# Reading Sequence Changes in a Binder for Aspartate Ammonia-Lyase

Target, bacterial aspartate ammonia-lyase (possibly one domain of it): MKISSNLTGIAGAHYVSAILSQKGFIAMLTSRNTKGIDILVSSENSFKSVGIQIKANRDSRRKGWLLSKKDENIESENLIYCFVNLKANELPDVYIVPSQLVAKTLKEEYQIWLNTPGKKGQARNDNPMRMFFANDEQLNKWEIIENLII

Starting binder: MSEKKYKLTEEEKKQIFELRELIKEAEENEEPSDKEVNQTQMEMLELAFLLLKEGNDEEAKEILKEMSENDDDELLELVKDFVKEEIKEEQ

In silico complex, binder last:
């Protein structure tokens, strides 16, 4: 069965929303007109809220997600990326990363890549695409979101 | 000048040649580090973008499938969106 990237993103957003709801938070999926935020998370007992941007993939070996140059410029203490890896017969993995760290990582890694020619002097050329690669220290760190609300 | 929005510049054609060289060299490396793997994925993404921009969908598809274990064309759809956005900005 051929699965579109839209369905992958939808599944990722619903999975994260379900986990946050199970933990007792108010998790609201946003409309498609809300740039950079897929889920708005709050609590009855707090005036704080957190925006979540979902990036989902189905790549079972690589912890990489396709992002854009725009993500280099999204830095907010109350915006968190959830990178979701959907698995065929297992529960998804979720890597939870503050937007400041995502932005910093993308800027630094892309500049290194741009400034590192190939072995034969091949140039690197600017384009709008970025890849974010998660690490195991970011896996299931739901407390990053919880601590911003509570 | 809409007649040139899908044609690659001479610099972009040079980029395709150089990206193919980089990927071929990476394929000859039997034990790449994690950093080397990440760089090769960036090269493959850039190559696929340029190939789609010039209309070579078949090769772009093959490059992106090499990056993923999944045959669902997820990356192809995403990169096509980047190409569509670039074309839209040129109008």
């Amino acid at each position: 069965m051929k699965i579109s990237s839209n369905l992958t993103g939808i599944a990722g957003a619903h999975y994260v929303s379900a986990i946050l709801s199970q933990k007792g938070f108010i998790a609201m999926l946003t409309s498609r007109n809300t740039k950079g935020i897929d889920i708005l998370v709050s609590s009855e007992n707090s005036f704080k809220s957190v925006g979540i941007q979902i990036k989902a993939n189905r790549d079972s070996r690589r912890k990489g997600w396709l992002l854009s140059k725009k993500d280099e410029n999204i830095e907010s203490e109350n915006l968190i990326y959830c990178f979701v890896n959907l698995k065929a017969n297992e529960l998804p993995d979720v890597y939870i990363v503050p937007s400041q760290l995502v932005a910093k990582t993308l800027k630094e890694e892309y500049q290194i890549w741009l400034n590192t020619p190939g072995k034969k002097g091949q140039a690197r050329n600017d384009n709008p695409m970025r890849m974010f690669f998660a690490n195991d220290e970011q896996l299931n760190k739901w407390e990053i979101i919880e601590n911003l609300i509570i | 000048m809409s007649e040139k929005k899908y044609k690659l510049t001479e610099e972009e054609k040079k980029q395709i040649f150089e990206l193919r060289e980089l990927i071929k060299e990476a394929e000859e490396n039997e034990e790449p580090s994690d950093k080397e793997v990440n760089q090769t994925q960036m090269e493959m993404l850039e190559l696929a973008f340029l190939l789609l921009k010039e209309g070579n969908d078949e090769e772009a598809k093959e490059i992106l499938k090499e990056m993923s274990e999944n045959d669902d064309d997820e990356l192809l759809e995403l990169v096509k969106d980047f190409v569509k956005e670039e074309i839209k900005e040129e109008q």

Every structure here is computed, and so is every effect of a sequence change, inferred from how a structure prediction model rates the interface; nothing has been measured.

## Helix 3 and the outer end of helix 1

Problem: S68 sits on the binder's short helix 3. What happens with S68→N, a larger polar side chain?

Solution: Predicted affinity stays about level, so the parent sequence keeps S68. The serine makes only slight contact with the target's D59, and N68 adds equally light touches to S60 and R62. Elsewhere, binder M67 gains the target's M131, while E74 loses a hydrogen bond to the backbone of R58. One small polar group for another probably changes too little here to matter.

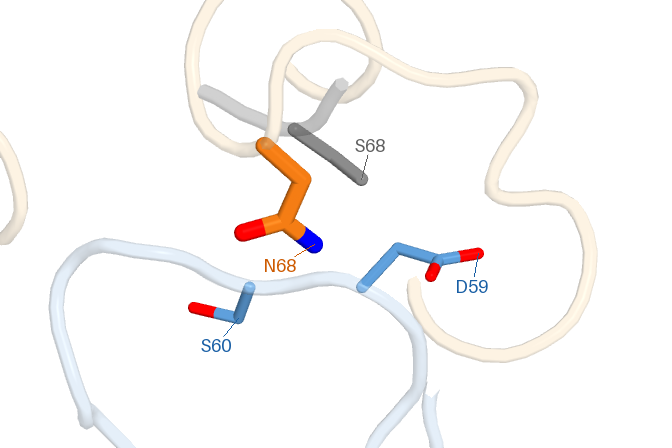
Close-up of S68→N, with the old side chain in gray, the new one in orange and the target's D59 and S60 in blue. The close-ups each come from a single predicted structure, whose polar contacts are dashed; the text goes by what most predictions agree on, which may be fewer bonds.

Problem: L22 lies on helix 1. Does the broader, aromatic L22→F change binding?

Solution: No clear change is predicted, and L22 stays. The leucine rests against the target's Q122 and R124; F22 keeps both and spreads to P117, G118 and A123. Nearby, binder E21 trades a hydrogen bond with Q122 for a salt bridge with K120. The contacts don't explain why this wider reach brings no benefit.

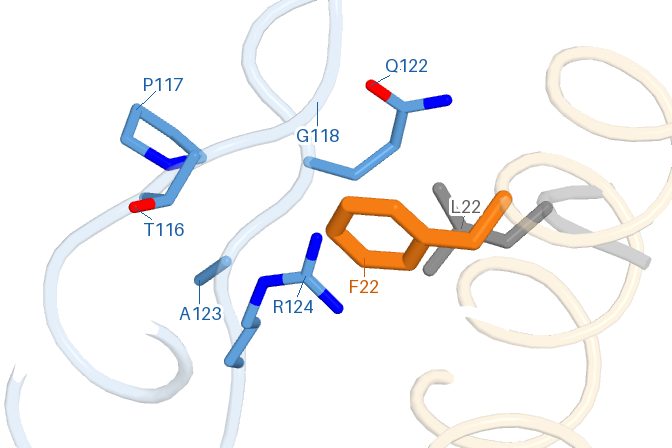
Close-up of L22→F, with the target's T116, P117, G118, Q122, A123 and R124.

Problem: Back on helix 3, E66→L exchanges a charge for a greasy side chain. Does the prediction respond?

Solution: Hardly at all; the variant is on a par with the parent sequence, which is retained. E66 has no lasting contact with the target, and L66 only grazes R62. Binder L22 gains G118, but E21 loses its hydrogen bond to Q122, and E74 loses both its hydrogen bond to the backbone of R58 and its contact with that residue. A position so far from the target is likely to be indifferent to polarity.

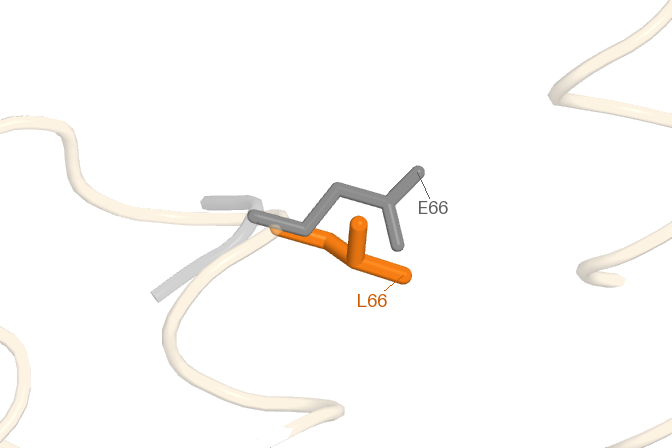
Close-up of E66→L, where no target residue is close enough to be drawn.

## Helices 1, 2 and 4 and the loop before helix 4

Problem: Three replacements arrive together: E25→M on helix 1, D72→E in the loop before helix 4, and F82→W on helix 4. What is their joint effect?

Solution: The variant is predicted to impair binding severely, and none of it is kept. W82 touches the target's L67, S68 and P128, but loses the L66 and M129 that F82 also covered. M25 lies along K119 and K120, where E25 had only light contact, and E72 remains marginal. Binder Q39 and Q41 lose W113 and F133. The bulk of tryptophan may suit this hydrophobic patch poorly, but no variant separates the three.

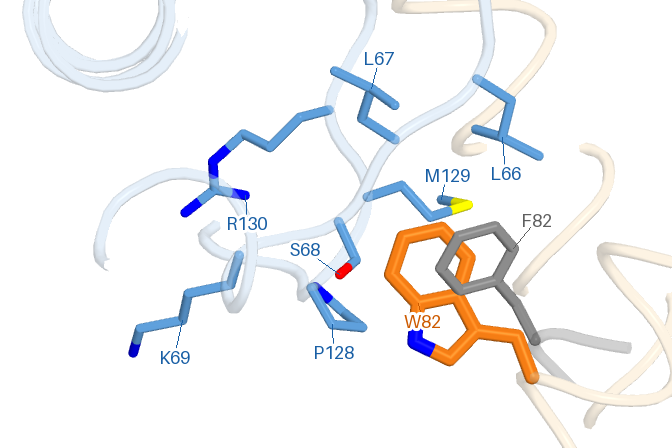
Close-up of F82→W, with the target's L66, L67, S68, K69, P128, M129 and R130.

Problem: What if E18→N on helix 1, M42→F on helix 2 and E69→D in the loop after helix 3 are made at once?

Solution: Modelled binding is essentially unmoved, and the parent sequence stands. N18 keeps its contact with the target's Q122 but loses the hydrogen bond to the backbone of A123. F42 stays against W113 and M131, exchanging Y110 for F133. D69 retains the salt bridge with R61 and adds hydrogen bonds to S60, though it now sits near the like-charged D59. Each replacement broadly preserves the original chemistry, which may be why the total holds steady.

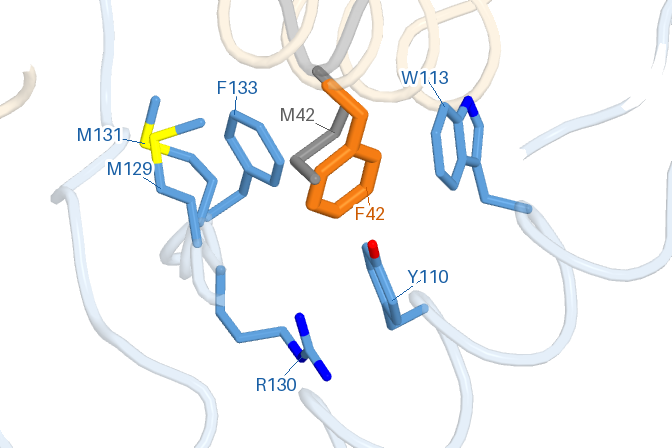
Close-up of M42→F, with the target's Y110, W113, M129, R130, M131 and F133.

Problem: E43 is on helix 2. How much does its charge matter if E43→L removes it?

Solution: Little, it seems: predicted affinity neither rises nor falls noticeably, and E43 stays. The glutamate forms a salt bridge with the target's R124; L43 has only faint contact with R124 and W113. Binder E74 also loses its contact with R58. The pairing of opposite charges is sensible, yet it appears to carry little weight by itself.

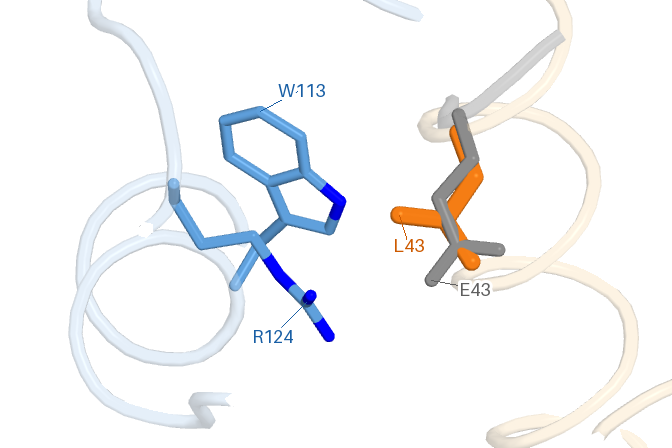
Close-up of E43→L, with the target's W113 and R124.

Problem: Consider L22→E on helix 1, N38→D on helix 2 and E74→Y on helix 4 as a single variant. Does the binder tolerate them?

Solution: Predicted affinity falls sharply, and all three are dropped. The binder settles in a different pose, so contacts can't be matched one to one. E22 pairs with the target's R58 instead of resting on Q122 and R124, and D38 loses F133. Y74 leaves T8 and R58 for Y110, W113, N127 and R130. The new pose may reflect hydrophobic contact given up for charge, but the responsible replacement can't be singled out.

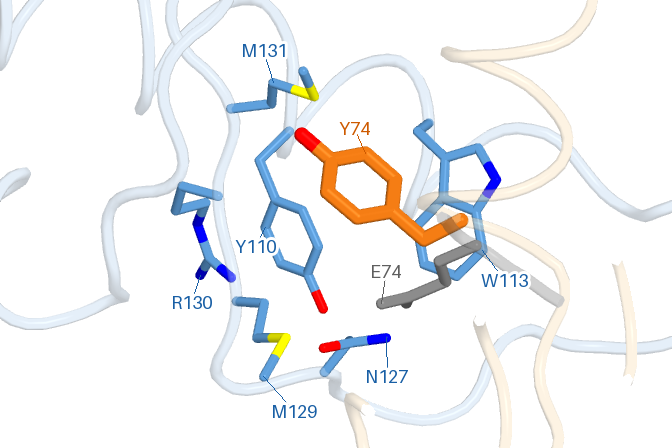
Close-up of E74→Y, the old binder laid onto the new pose, with the target's Y110, W113, N127, M129, R130 and M131.

## The hydrophobic face of helices 2 and 4

Problem: L78→F and F82→V on helix 4 reverse which position holds the larger side chain, and E11→K on helix 1 comes with them. What does the trio do?

Solution: It is predicted to boost binding clearly, and all three replacements join the parent sequence. F78 leaves the target's S5, keeps L66 and gains L67 and M129. V82 holds P128 and M129 but gives up L66 and S68. K11, like E11, only brushes N125. The pose shifts, bringing binder E25 to K120 and costing E69 its contact with R61. Moving aromatic bulk from 82 to 78 may suit the target's greasy strands better, though the trio was never split.

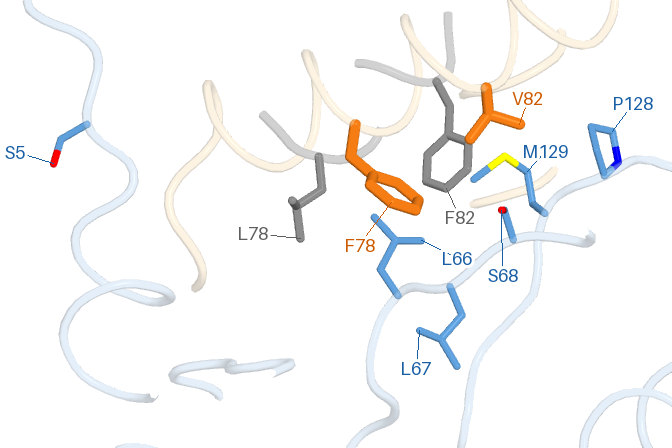
Close-up of L78→F and F82→V, with the target's S5, L66, L67, S68, P128 and M129.

Problem: L45 sits mid-interface on helix 2. What follows when L45→A trims it?

Solution: The variant is predicted to improve binding plainly, and A45 enters the parent sequence. L45 touches the target's L66, M129 and M131; A45 keeps only M129. In exchange, binder V37 reaches R62, D72 hydrogen-bonds to T8, and E74 hydrogen-bonds to the backbone of G9. E18 loses Q122, and hydrogen bonds from S68 and from the backbone of E69 to D59 disappear. A smaller side chain probably lets the surrounding residues settle closer.

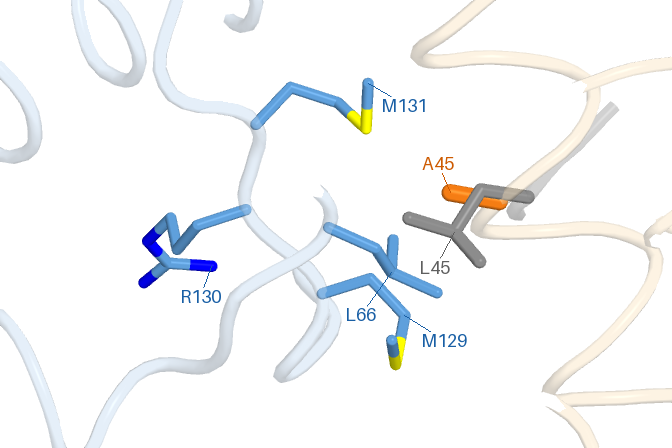
Close-up of L45→A, with the target's L66, M129, R130 and M131.

## The rims and the centre of helix 2

Problem: Near the end of helix 4, E89→D keeps the charge but shortens its reach. Does length count here?

Solution: Not visibly; binding is predicted to hold level, and E89 remains. The glutamate has a faint contact with the target's K69, which the shorter aspartate loses. So weak a contact probably had little to give.

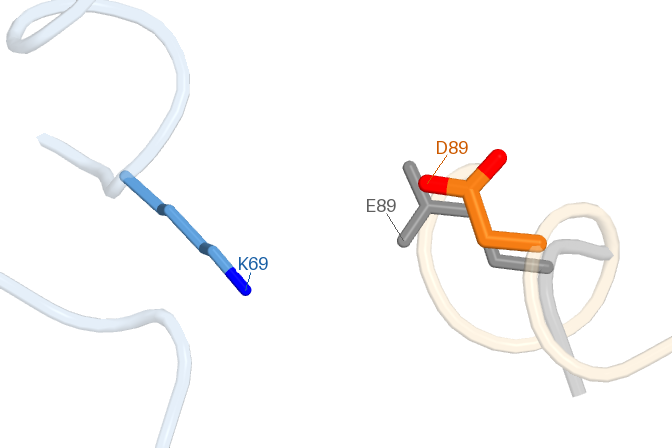
Close-up of E89→D, with the target's K69.

Problem: Position 68 on helix 3 is changed again, now as S68→T. Does an added methyl group help or hurt?

Solution: Neither, as far as the model can tell, and S68 stays. In the parent sequence, S68 shares a backbone-to-backbone hydrogen bond with the target's D59. T68 has only light contact with N57, R58 and D59. Binder Q41 gains K63 while V37 loses R62. The two residues are so alike that a small effect is unsurprising.

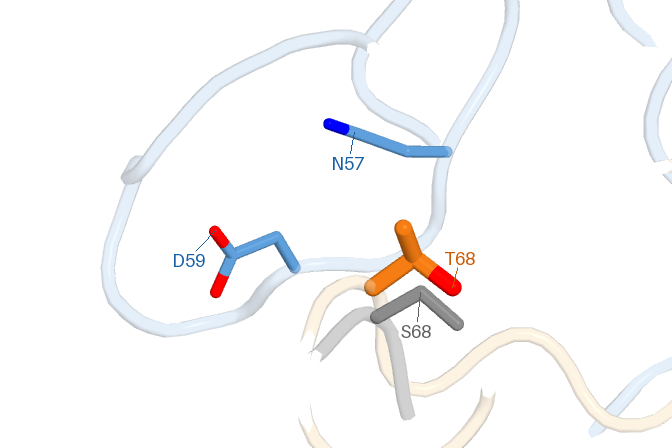
Close-up of S68→T, with the target's N57 and D59.

Problem: Helix 2 now takes three replacements, N38→D, M42→D and F49→Y. How does its face cope with the added polarity?

Solution: Predicted affinity falls heavily, and the parent sequence is unchanged. D38 gains a salt bridge with the target's R62 but loses F133. D42 keeps only W113, where M42 also meets Y110, R130 and M131. Y49 retains P128 and loses M129. The pose shifts, and binder E43 and L75 lose R124 and L66. A short, charged side chain at 42 is a plausible cause among such hydrophobic neighbours, but the three changes are not isolated.

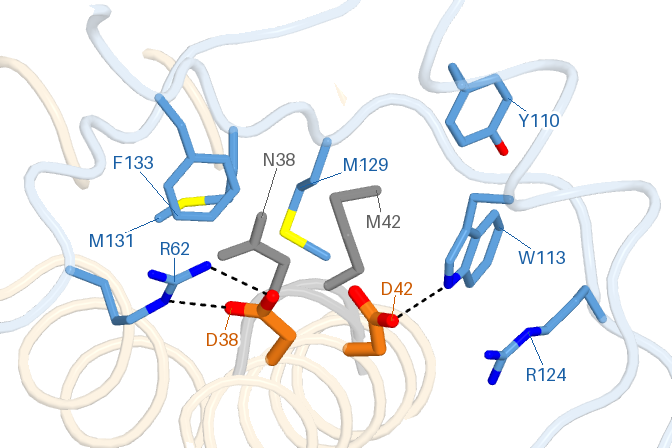
Close-up of N38→D and M42→D, with the target's R62, Y110, W113, R124, M129, M131 and F133.

Problem: E66→D revisits helix 3 with a shorter acid. Is there any effect?

Solution: None that stands out, so E66 is kept. Its slight contact with the target's R62 vanishes. Farther off, binder E25 loses its contact with K120, and E85 its salt bridge with K70. As with leucine at this position, the side chain seems too remote to matter much.

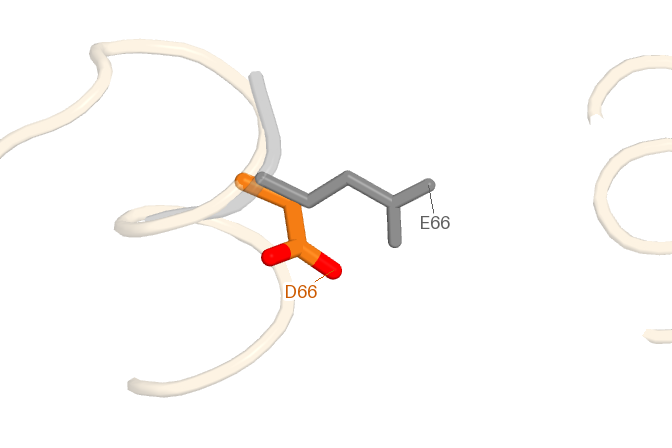
Close-up of E66→D, where no target residue is close enough to be drawn.

Problem: L22→I and E25→D on helix 1 are joined by M42→K on helix 2. Can that central position accept a lysine?

Solution: In this company, apparently yes: predicted affinity is nearly the same, and the parent sequence carries on. I22 keeps the target's Q122, and D25 keeps its salt bridge with K120. K42 holds W113 and M131 and gains F133, losing Y110 and R130. New salt bridges link binder D34 to R61 and E86 to K69, while D72 loses its hydrogen bond to T8. Lysine's long carbon chain may stand in for part of methionine's contact.

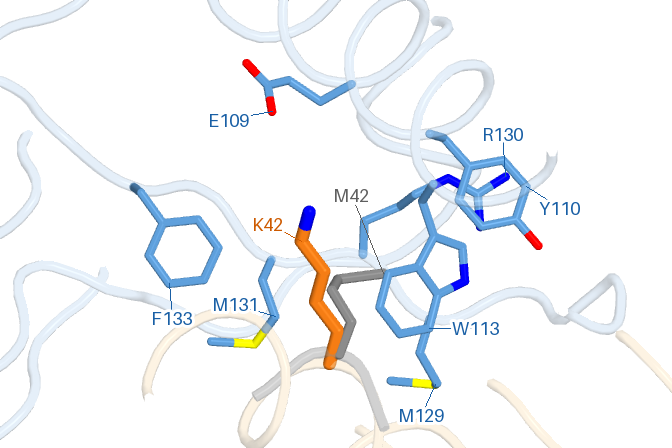
Close-up of M42→K, with the target's E109, Y110, W113, M129, R130, M131 and F133.

Problem: E43→I returns to the salt-bridge position on helix 2. Does a branched hydrophobic side chain behave differently from leucine?

Solution: It does not; the prediction is again flat, and E43 stays. The salt bridge with the target's R124 is lost, leaving I43 with a faint touch on the same residue. Both hydrophobic replacements suggest that this charge pair is dispensable in the model.

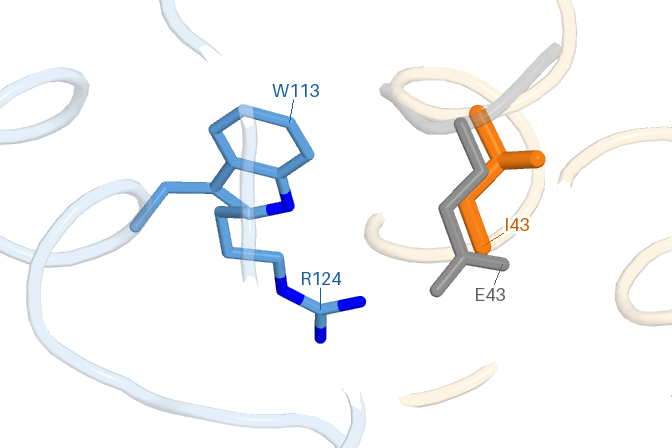
Close-up of E43→I, with the target's W113 and R124.

Problem: At the start of helix 4, E74→T gives up charge and length but stays polar. Is that enough?

Solution: Enough to match the parent sequence, though not to surpass it, so E74 remains. The glutamate touches the target's N6 and hydrogen-bonds to the backbone of G9. T74 hydrogen-bonds to N6 instead and also meets T8. One polar contact probably makes up for the other.

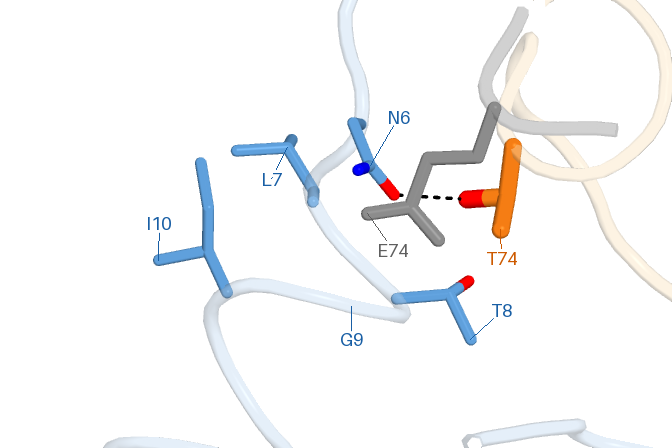
Close-up of E74→T, with the target's N6, L7, T8, G9 and I10.

The best design overall carries E11→K, L45→A, L78→F and F82→V, and its predicted affinity is far above that of the starting binder.

Best design: MSEKKYKLTEKEKKQIFELRELIKEAEENEEPSDKEVNQTQMEMAELAFLLLKEGNDEEAKEILKEMSENDDDELLEFVKDVVKEEIKEEQ

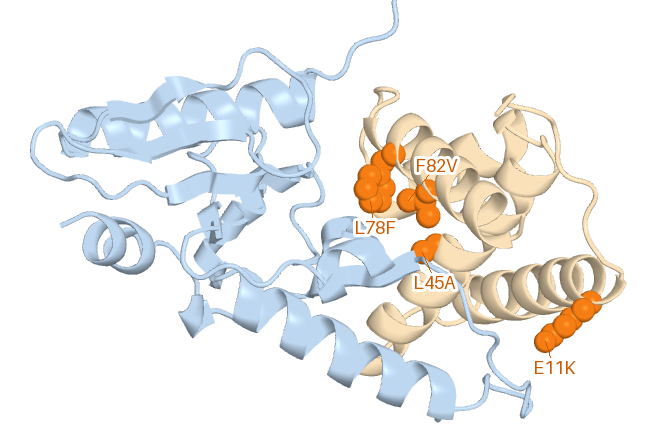
The whole complex, with the target in pale blue, the binder in pale orange and the side chains that differ from the starting binder as orange spheres.

## What this target wants from a binder

The predictions favor a hydrophobic face built from helices 2 and 4, set against the target's L66, L67, Y110, W113, P128, M129 and M131. Size matters within it. Alanine at 45 is the clearest lesson, since that replacement was tested alone and beat leucine. Phenylalanine at 78 with valine at 82 is also favored, but only as a pair accompanied by K11. Tryptophan at 82 is best avoided, with the caution that it fell alongside two other changes.

Position 42 wants a side chain long enough to lie against W113 and M131. Methionine serves, and phenylalanine and lysine held level in mixed variants, whereas aspartate appeared in a variant that fell heavily. N38→D appeared in both variants that introduced it and fell, so asparagine is the safer choice, though its share of the blame is unknown.

Around this face, acidic side chains suit the target's basic residues, as with E25 and K120 or E85 and K70. Not every such pair is essential: E43 can become leucine or isoleucine with little predicted cost. At 74, glutamate and threonine both work beside N6, T8 and G9, while tyrosine came with a lost pose. Positions 66, 68 and 89 tolerate the changes tried and offer little leverage. The predictions favor fitting the central side chains first and adjusting the rim afterwards.